# Exploring a nanobody interface with a Profftella Mth938-like protein

The starting design is a 113-residue nanobody, modelled with its CDR loops against a helix and neighbouring strands of an Mth938-like domain-containing protein from Profftella.

Target sequence: MELKKIINTKHQTIVAYTNYGVKFRNGIFYTKSFLVSPEIDPIFWSINKYNFLTKKDFIHISKFNPSVVILGTGNIQHFIHPKLTYILTQKNIGIECMNNQAACRTYNILVSDDIKAMLALILD

Starting nanobody: EVQLVESGGGVVQPGGSLRLSCVASRISGPIILMAWYRQTPGNQRDWLATILSSGFKSYADSVKGRFTVSRDNAKNTVYLQMNSLRPEDTALYYCRDRLYDYWGQGTLVTVSS

In silico complex, binder last:
């Protein structure tokens, strides 16, 4: 089994952030909220505003077992109460909240370090 | 306009320990994504460790188990504890805000008999 071919794939990084959405290195363009990690293609996420987040969203995210979750809460950073992200803390999964531009940049940096990061990006 | 200042470098014998500090000033928001690098003459800077504001940490294989990154958010300071130092750890050590690409000026560590 050829593990080297998997290591050379970098298509899960973000190259553009526009008024209309987010473009990945492989050319795929997303206009709605998504979850992504280096090991999965972007999954559509129905949340369109940070204040609609619930514990169920973070339980779902936790099942991917990332090392850290980078949560983009929209155009500006919003506070997410620890009661919502509790499951991540219990599983020793890091959680970082920030505005979307910073989230995309942070995700790319962590992926470049071979960190199992998950980007959860809320697009309005 | 974050300003980063490293300190704690010096001369130490093989097997010894040093603790580096990186103090951030002129900040207008949280310091989220900090990292340590080192550089030897004629070579590019090598990533050593990353620390996020939540305390999440990641290390290069070459220093895992010997180096520990930590932070004190109240003091806007990031630390690198270096144990079991080897001559090949001799380098200029930098801290970096990776999100906004600010670098400190570096602090020199020399490991020699």
């Amino acid at each position: 089994m050829e593990l080297k071919k998997i290591i050379n794939t970098k298509h899960q990084t973000i190259v553009a952030y526009t008024n209309y959405g987010v473009k990945f290195r492989n050319g795929i363009f997303y206009t709605k909220s998504f979850l992504v990690s280096p090991e999965i293609d972007p999954i559509f996420w129905s949340i369109n505003k940070y204040n609609f987040l619930t514990k169920k969203d973070f339980i779902h995210i936790s099942k991917f077992n990332p090392s850290v979750v980078i949560l983009g809460t929209g155009n500006i950073q919003h506070f997410i109460h620890p009661k919502l992200t509790y499951i991540l803390t219990q599983k020793n999964i890091g959680i970082e909240c920030m505005n979307n531009q910073a989230a995309c940049r942070t995700y790319n940096i962590l992926v470049s370090d071979d960190i199992k990061a998950m980007l959860a990006l809320i697009l309005d | 306009e974050v300003q980063l200042v490293e300190s704690g470098g010096g001369v130490v014998q093989p097997g010894g320990s040093l603790r580096l500090s990186c103090v951030a000033s002129r900040i207008s928001g949280p310091i989220i994504l900090m990292a340590w690098y080192r550089q030897t003459p004629g070579n590019q800077r090598d990533w050593l460790a990353t620390i996020l504001s939540s305390g999440f940490k990641s290390y290069a294989d070459s220093v895992k188990g010997r180096f520990t990154v930590s932070r004190d958010n109240a003091k806007n300071t990031v630390y690198l504890q270096m144990n079991s130092l080897r001559p090949e750890d001799t380098a200029l050590y930098y801290c970096r805000d990776r999100l906004y690409d600010y670098w400190g000026q570096g602090t020199l560590v020399t490991v020699s008999s």

Numbering runs sequentially along each chain, without an antibody numbering scheme. In CDR1, Ile32 meets target Met98, while Leu33 rests against target Thr106 and Ile109. CDR2 gathers around target Glu96 and reaches Ser67, Val68 and Ile115. CDR3 lies along the target helix from Ala102 to Asp113, which also meets the nanobody's framework Trp47.

All structures and outcomes here come from computational prediction, not measurement. Each variant modifies the running best nanobody and is compared with it.

## p.Leu52Asn

Leu52 in CDR2 leans against target Glu96. Status of p.Leu52Asn: predicted affinity falls far below the starting design's.

The variant has no reliable modelled placement. A polar amide probably cannot supply the nonpolar surface that leucine offers here.

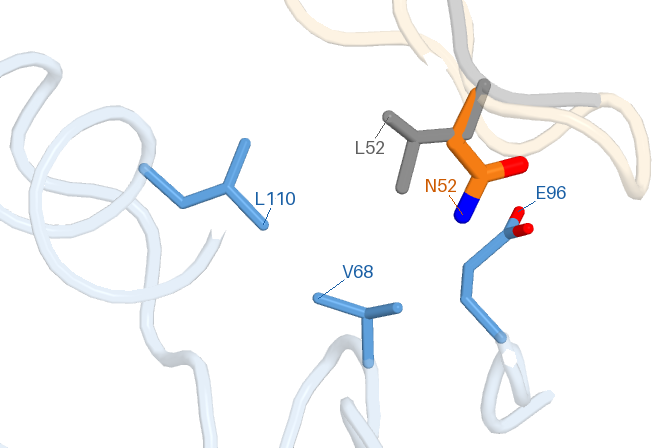
p.Leu52Asn laid onto the earlier pose near Val68, Glu96 and Leu110, with the old side chain gray, the new one orange and target residues blue. In every panel, a dashed line is a polar contact in that particular model; the text counts only contacts that most of the models share.

## p.Phe56Ser and p.Arg98His

Phe56 in CDR2 covers target Ser67, Val68 and Ile115. Arg98 in CDR3 lies against target Ile109 and forms a salt bridge with Asp113. With both replacements present, predicted binding is greatly diminished.

No dependable pose emerges. Losing an aromatic ring or a charge pair could be responsible, but the two cannot be separated.

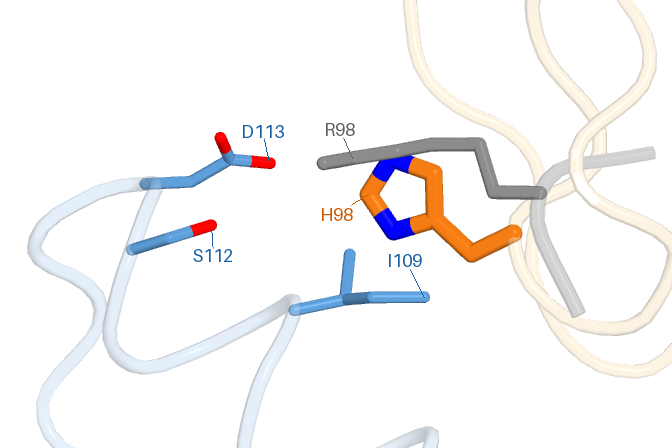
p.Arg98His beside target Ile109, Ser112 and Asp113.

## p.Phe56Ser and p.Arg98Asn

The same ring and salt bridge are removed, now with asparagine at 98. This variant brings no predicted gain or loss, and the starting design stays.

The pose shifts. Ser56 makes no lasting contact, but Asn98 forms a backbone hydrogen bond with target Arg105, and framework Tyr37 bonds to target Asp113. The rearrangement may compensate for the losses.

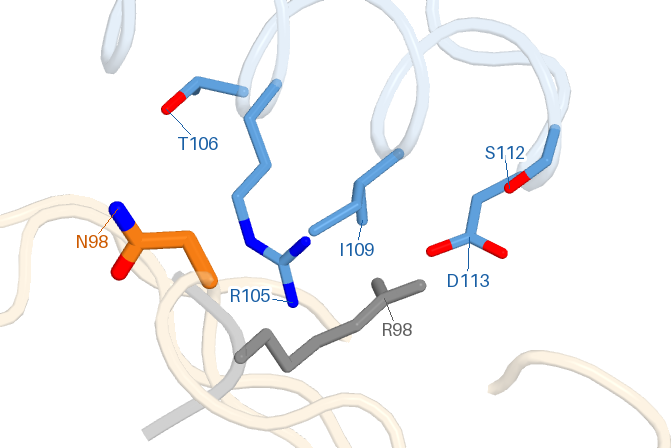
p.Arg98Asn near target Arg105, Ile109 and Asp113.

## p.Leu99Ser

Leu99 in CDR3 nestles against target Ala102 and Arg105, with a backbone hydrogen bond to the latter. Status of p.Leu99Ser: computed affinity is sharply reduced.

The nanobody's position becomes uncertain. Serine is probably too small and polar to cover this part of the helix.

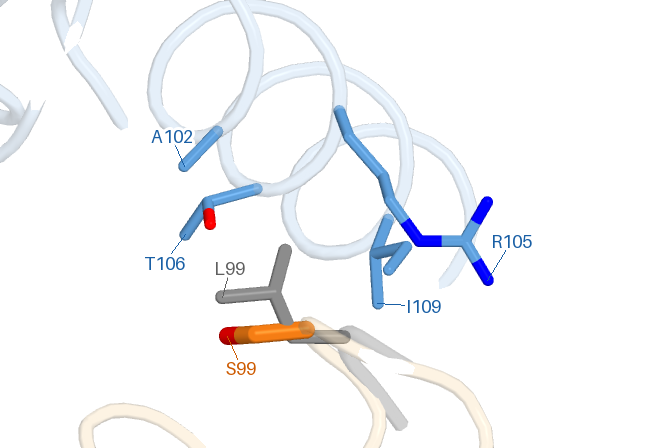
p.Leu99Ser near target Ala102, Arg105, Thr106 and Ile109.

## p.Leu33Val, p.Ser53Ile and p.Phe56Trp

Leu33 touches target Thr106 and Ile109, Ser53 hydrogen-bonds to Glu96, and Phe56 covers the Val68 patch. With these replacements, predicted binding is greatly enhanced, making this the running best.

Val33 keeps only the Thr106 contact. Trp56 spans target Val68, Glu96, Leu110 and Ile115, and the backbones of Ile53, Gly55 and Trp56 now bond to Glu96. Broader nonpolar coverage and a better seated CDR2 plausibly help, though no single replacement can take the credit.

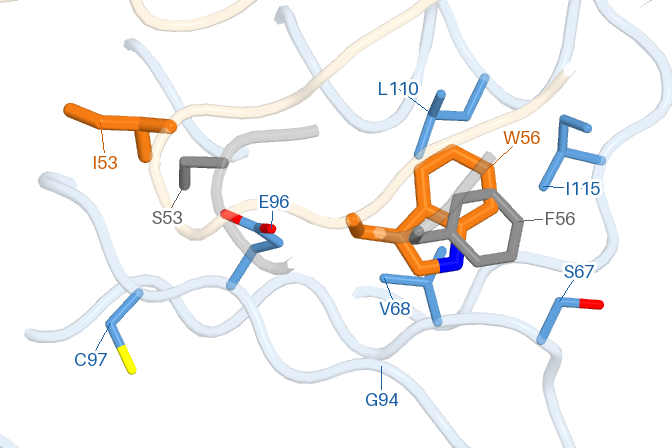
p.Phe56Trp and p.Ser53Ile near target Val68, Glu96, Leu110 and Ile115.

## p.Trp56Tyr, p.Leu99Gln and p.Tyr100Ile

Trp56 reaches target Leu110, Leu99 now meets Thr106 as well as Ala102 and Arg105, and Tyr100 in CDR3 grazes Arg105. This variant is dropped, as it is predicted to bind less well.

Tyr56 falls short of Leu110, and Ile100 has no consistent partner. Gln99 adds hydrogen bonds to target Thr106 and the Ala102 backbone, but these apparently do not offset the lost packing.

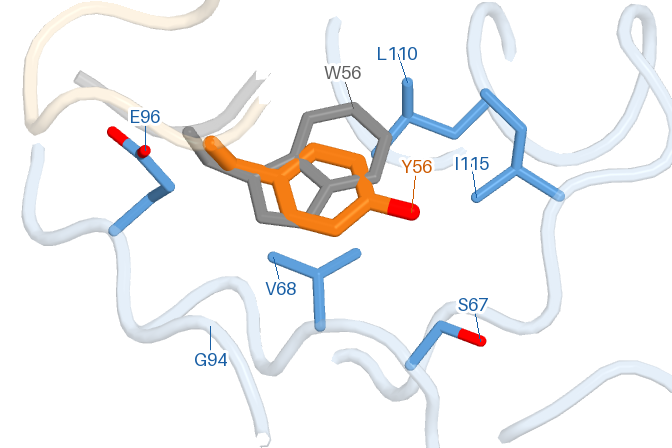
p.Trp56Tyr near target Ser67, Val68, Glu96 and Leu110.

## p.Leu52Ile, p.Ser54Gly and p.Leu99Arg

Leu52 touches target Glu96 and Thr106, Ser54 bonds to Glu96 through backbone and side chain, and Leu99 sits against the helix. Status of this trio: predicted affinity is lower than the running best's.

Ile52 trades Thr106 for Leu110, Gly54 keeps only its backbone bond, and Arg99 merely brushes target Arg105 and Ile109. Thinner contact and like charges near Arg105 may both contribute.

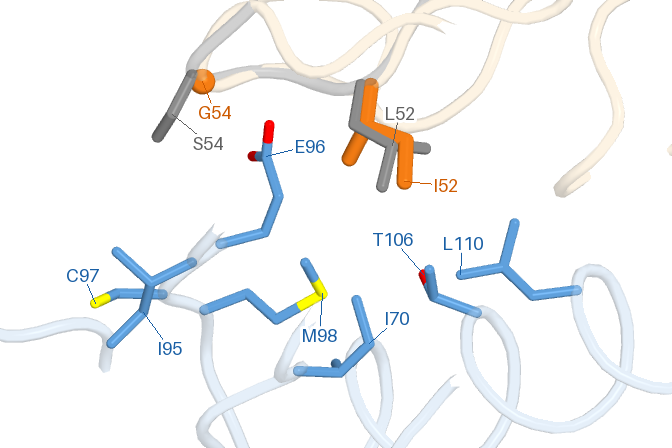
p.Leu52Ile and p.Ser54Gly near target Glu96, Thr106 and Leu110.

## p.Leu99Asp

An acid replaces the leucine lying against target Ala102, Arg105 and Thr106. In its presence, modelled binding is much weaker.

Asp99 forms no salt bridge with Arg105 and only skims target Ile109. The nanobody's Val33 and Leu52 also lose Thr106. This spot seems to favor nonpolar coverage over a complementary charge.

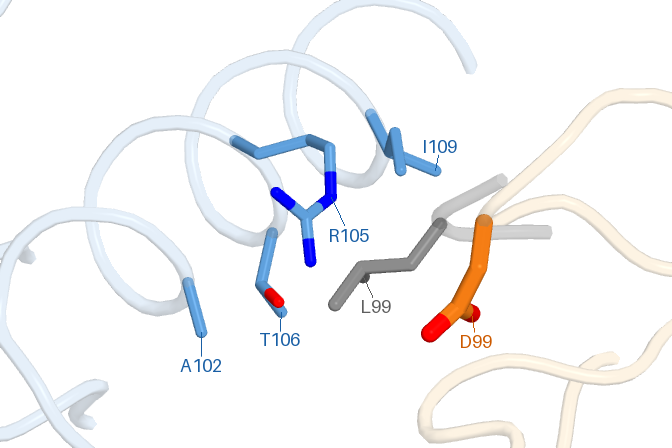
p.Leu99Asp near target Ala102, Arg105 and Ile109.

## p.Ile32Val

Ile32 in CDR1 rests against target Met98. The p.Ile32Val variant is set aside, with far poorer predicted binding.

Valine, one carbon smaller, hardly reaches Met98, and the backbone bonds from Ile53 and Gly55 to target Glu96 disappear. The isoleucine may help hold neighbouring CDR2 in place.

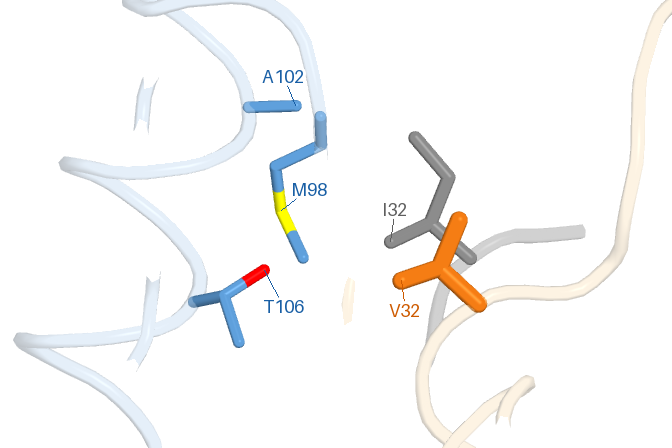
p.Ile32Val beside target Met98, Ala102 and Thr106.

## p.Ile32Leu and p.Ser54Asp

Ile32 contacts target Met98, and Ser54 hydrogen-bonds to Glu96. Status of this pair: expected affinity drops steeply.

The prediction settles on no convincing pose. Aspartate could repel Glu96, and leucine's different branching could fit Met98 poorly, but neither effect is isolated.

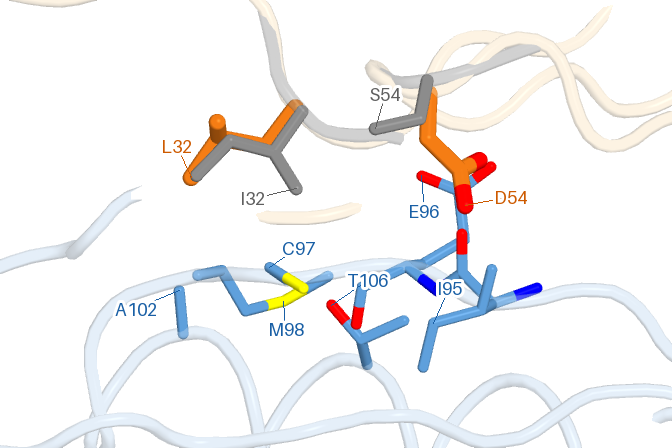
p.Ile32Leu and p.Ser54Asp laid onto the earlier pose near target Glu96 and Met98.

## p.Leu99Pro

Proline replaces the leucine that contacts target Ala102, Arg105 and Thr106. With p.Leu99Pro, computed binding is greatly diminished.

The pose shifts, bringing framework Tyr37 and Trp47 against target Asp113 while CDR2 loses some bonds to Glu96. Pro99 touches only Arg105, so its compact, rigid ring is probably a poor match for leucine's shape.

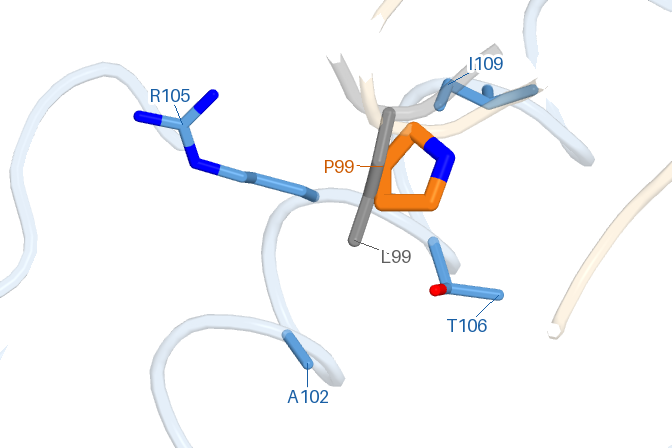
p.Leu99Pro near target Ala102, Arg105 and Thr106.

## p.Ser58Asn

Ser58 in CDR2 makes only glancing contact with target Ile115. The p.Ser58Asn variant is predicted to bind better and becomes the running best.

Asn58 touches Ile115 just as lightly, so the contacts do not explain the gain.

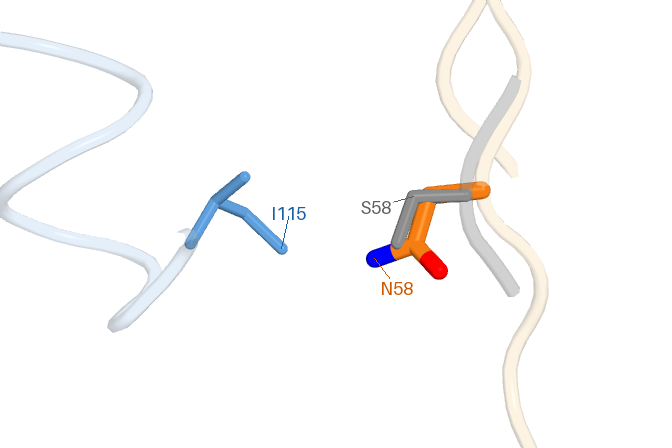
p.Ser58Asn beside target Ile115.

## p.Ser54Arg and p.Tyr100Trp

Ser54 bonds to target Glu96, and Tyr100 leans against Arg105. Status of this pair: predicted affinity improves over the running best, and both replacements carry forward.

Arg54 keeps the backbone bond and lies along target Glu96 and Cys97, without a modelled salt bridge. Trp100 covers target Gln101 as well as Arg105. The extra reach of either side chain, or both, may account for the gain.

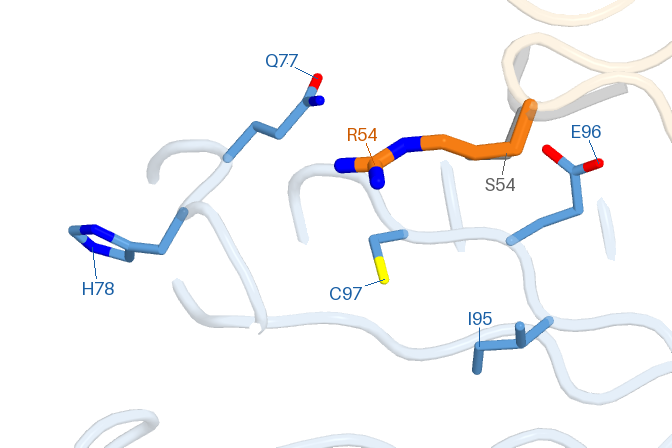
p.Ser54Arg near target Gln77, Glu96 and Cys97.

## p.Asn58Ser and p.Leu99Ser

Asn58 grazes target Ile115, while Leu99 sits against Ala102 and Arg105. With serine at both positions, predicted binding is much weaker.

Ser58 has no stable contact, and Ser99 only brushes target Arg105 and Ile109. Both probably contribute, since each position has already fared worse with serine in a separate comparison.

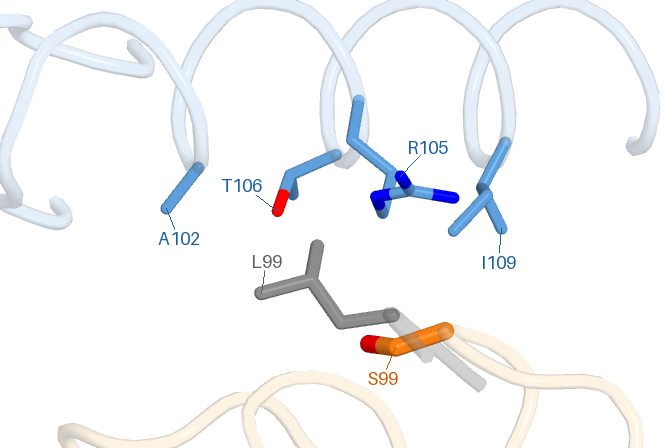
p.Leu99Ser near target Ala102, Arg105 and Ile109.

## p.Gly55Asp

Gly55 in CDR2 bonds to target Glu96 through its backbone. The p.Gly55Asp variant shows no predicted gain or loss and is not carried forward.

Asp55 keeps that bond and adds no contact. An interaction made by the backbone presumably leaves some freedom in the side chain.

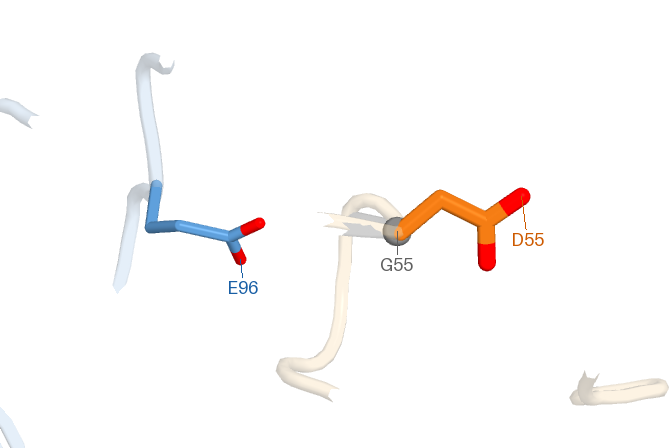
p.Gly55Asp beside target Glu96.

## p.Leu99Pro alongside Arg54, Asn58 and Trp100

In this background, Leu99 contacts target Ala102 and Arg105. Status of p.Leu99Pro: computed affinity is far below the running best's.

Pro99 retains the backbone bond to Arg105 and meets target Ile109, but leaves Ala102. That bond alone appears insufficient without leucine's fit.

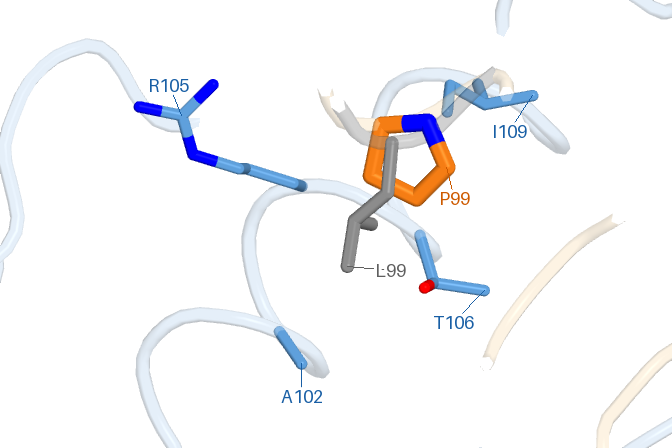
p.Leu99Pro near target Ala102, Arg105 and Ile109.

## p.Leu52Phe and p.Arg54Lys

Leu52 touches target Glu96 and Thr106, and Arg54 lies along Glu96 and Cys97. With these replacements, predicted binding falls sharply.

Phe52 adds target Leu110, but Val33 loses Thr106, and Lys54 misses Cys97. The ring may crowd its neighbours, or lysine may fit less well than arginine despite sharing its charge.

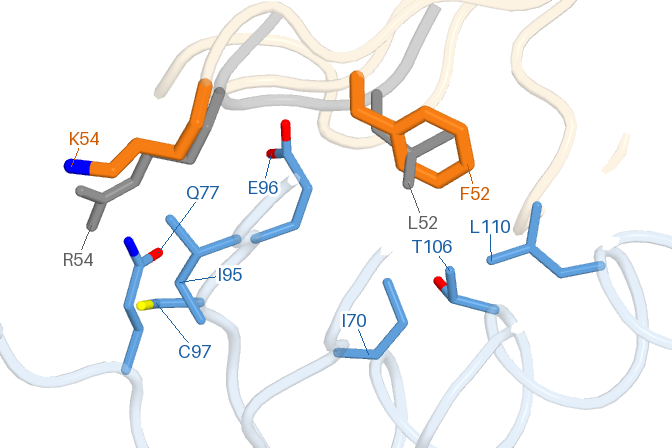
p.Leu52Phe and p.Arg54Lys near target Glu96, Cys97, Thr106 and Leu110.

## p.Ile53Asp, p.Arg98Ser and p.Leu99Phe

Ile53 bonds to target Glu96 through its backbone, Arg98 pairs with Asp113, and Leu99 meets Ala102 and Arg105. This variant is dropped, with much weaker predicted binding.

Phe99 preserves leucine's contacts and adds target Ile109, but Ser98 loses the salt bridge, and both Asp53 and Gly55 lose their bonds to Glu96. These losses offer a plausible explanation and leave phenylalanine's own effect unresolved.

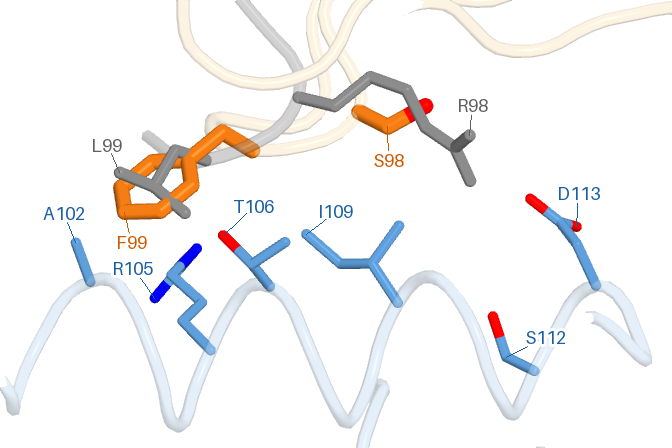
p.Leu99Phe and p.Arg98Ser near target Arg105, Ile109 and Asp113.

## The overall best design

The best design combines p.Leu33Val, p.Ser53Ile, p.Ser54Arg, p.Phe56Trp, p.Ser58Asn and p.Tyr100Trp. It is predicted to bind far better than the start, with a confidently modelled interface.

Final nanobody: EVQLVESGGGVVQPGGSLRLSCVASRISGPIIVMAWYRQTPGNQRDWLATILIRGWKNYADSVKGRFTVSRDNAKNTVYLQMNSLRPEDTALYYCRDRLWDYWGQGTLVTVSS

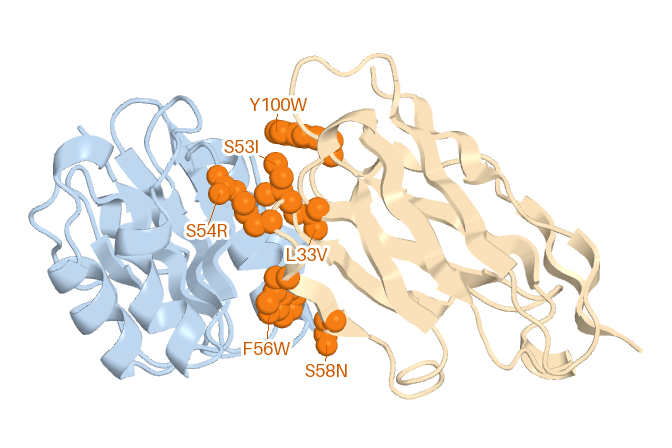
The final complex, with the target pale blue, the nanobody pale orange and side chains that differ from the start as orange spheres.

## What this target wants from a binder

The predictions favor a CDR2 whose backbone, from positions 53 to 56, hydrogen-bonds to target Glu96. Around it, they favor leucine at 52, isoleucine at 32 against target Met98, and a large aromatic at 56 over target Val68, Leu110 and Ile115. Trp56, Val33 and Ile53 are supported only as a group, as are Arg54 and Trp100, which extend coverage to target Cys97 and Gln101. Asn58 helps for reasons that remain unclear.

Along the target helix, the predictions favor leucine at 99 against Ala102 and Arg105. Arg98 supplies a salt bridge to target Asp113, although one shifted pose does about as well without it.

The predictions argue against small polar, charged or proline side chains at 99, asparagine at 52 and valine at 32. Acids at 53 or 54 are suspect but tested only in combination, whereas aspartate at 55 is tolerated.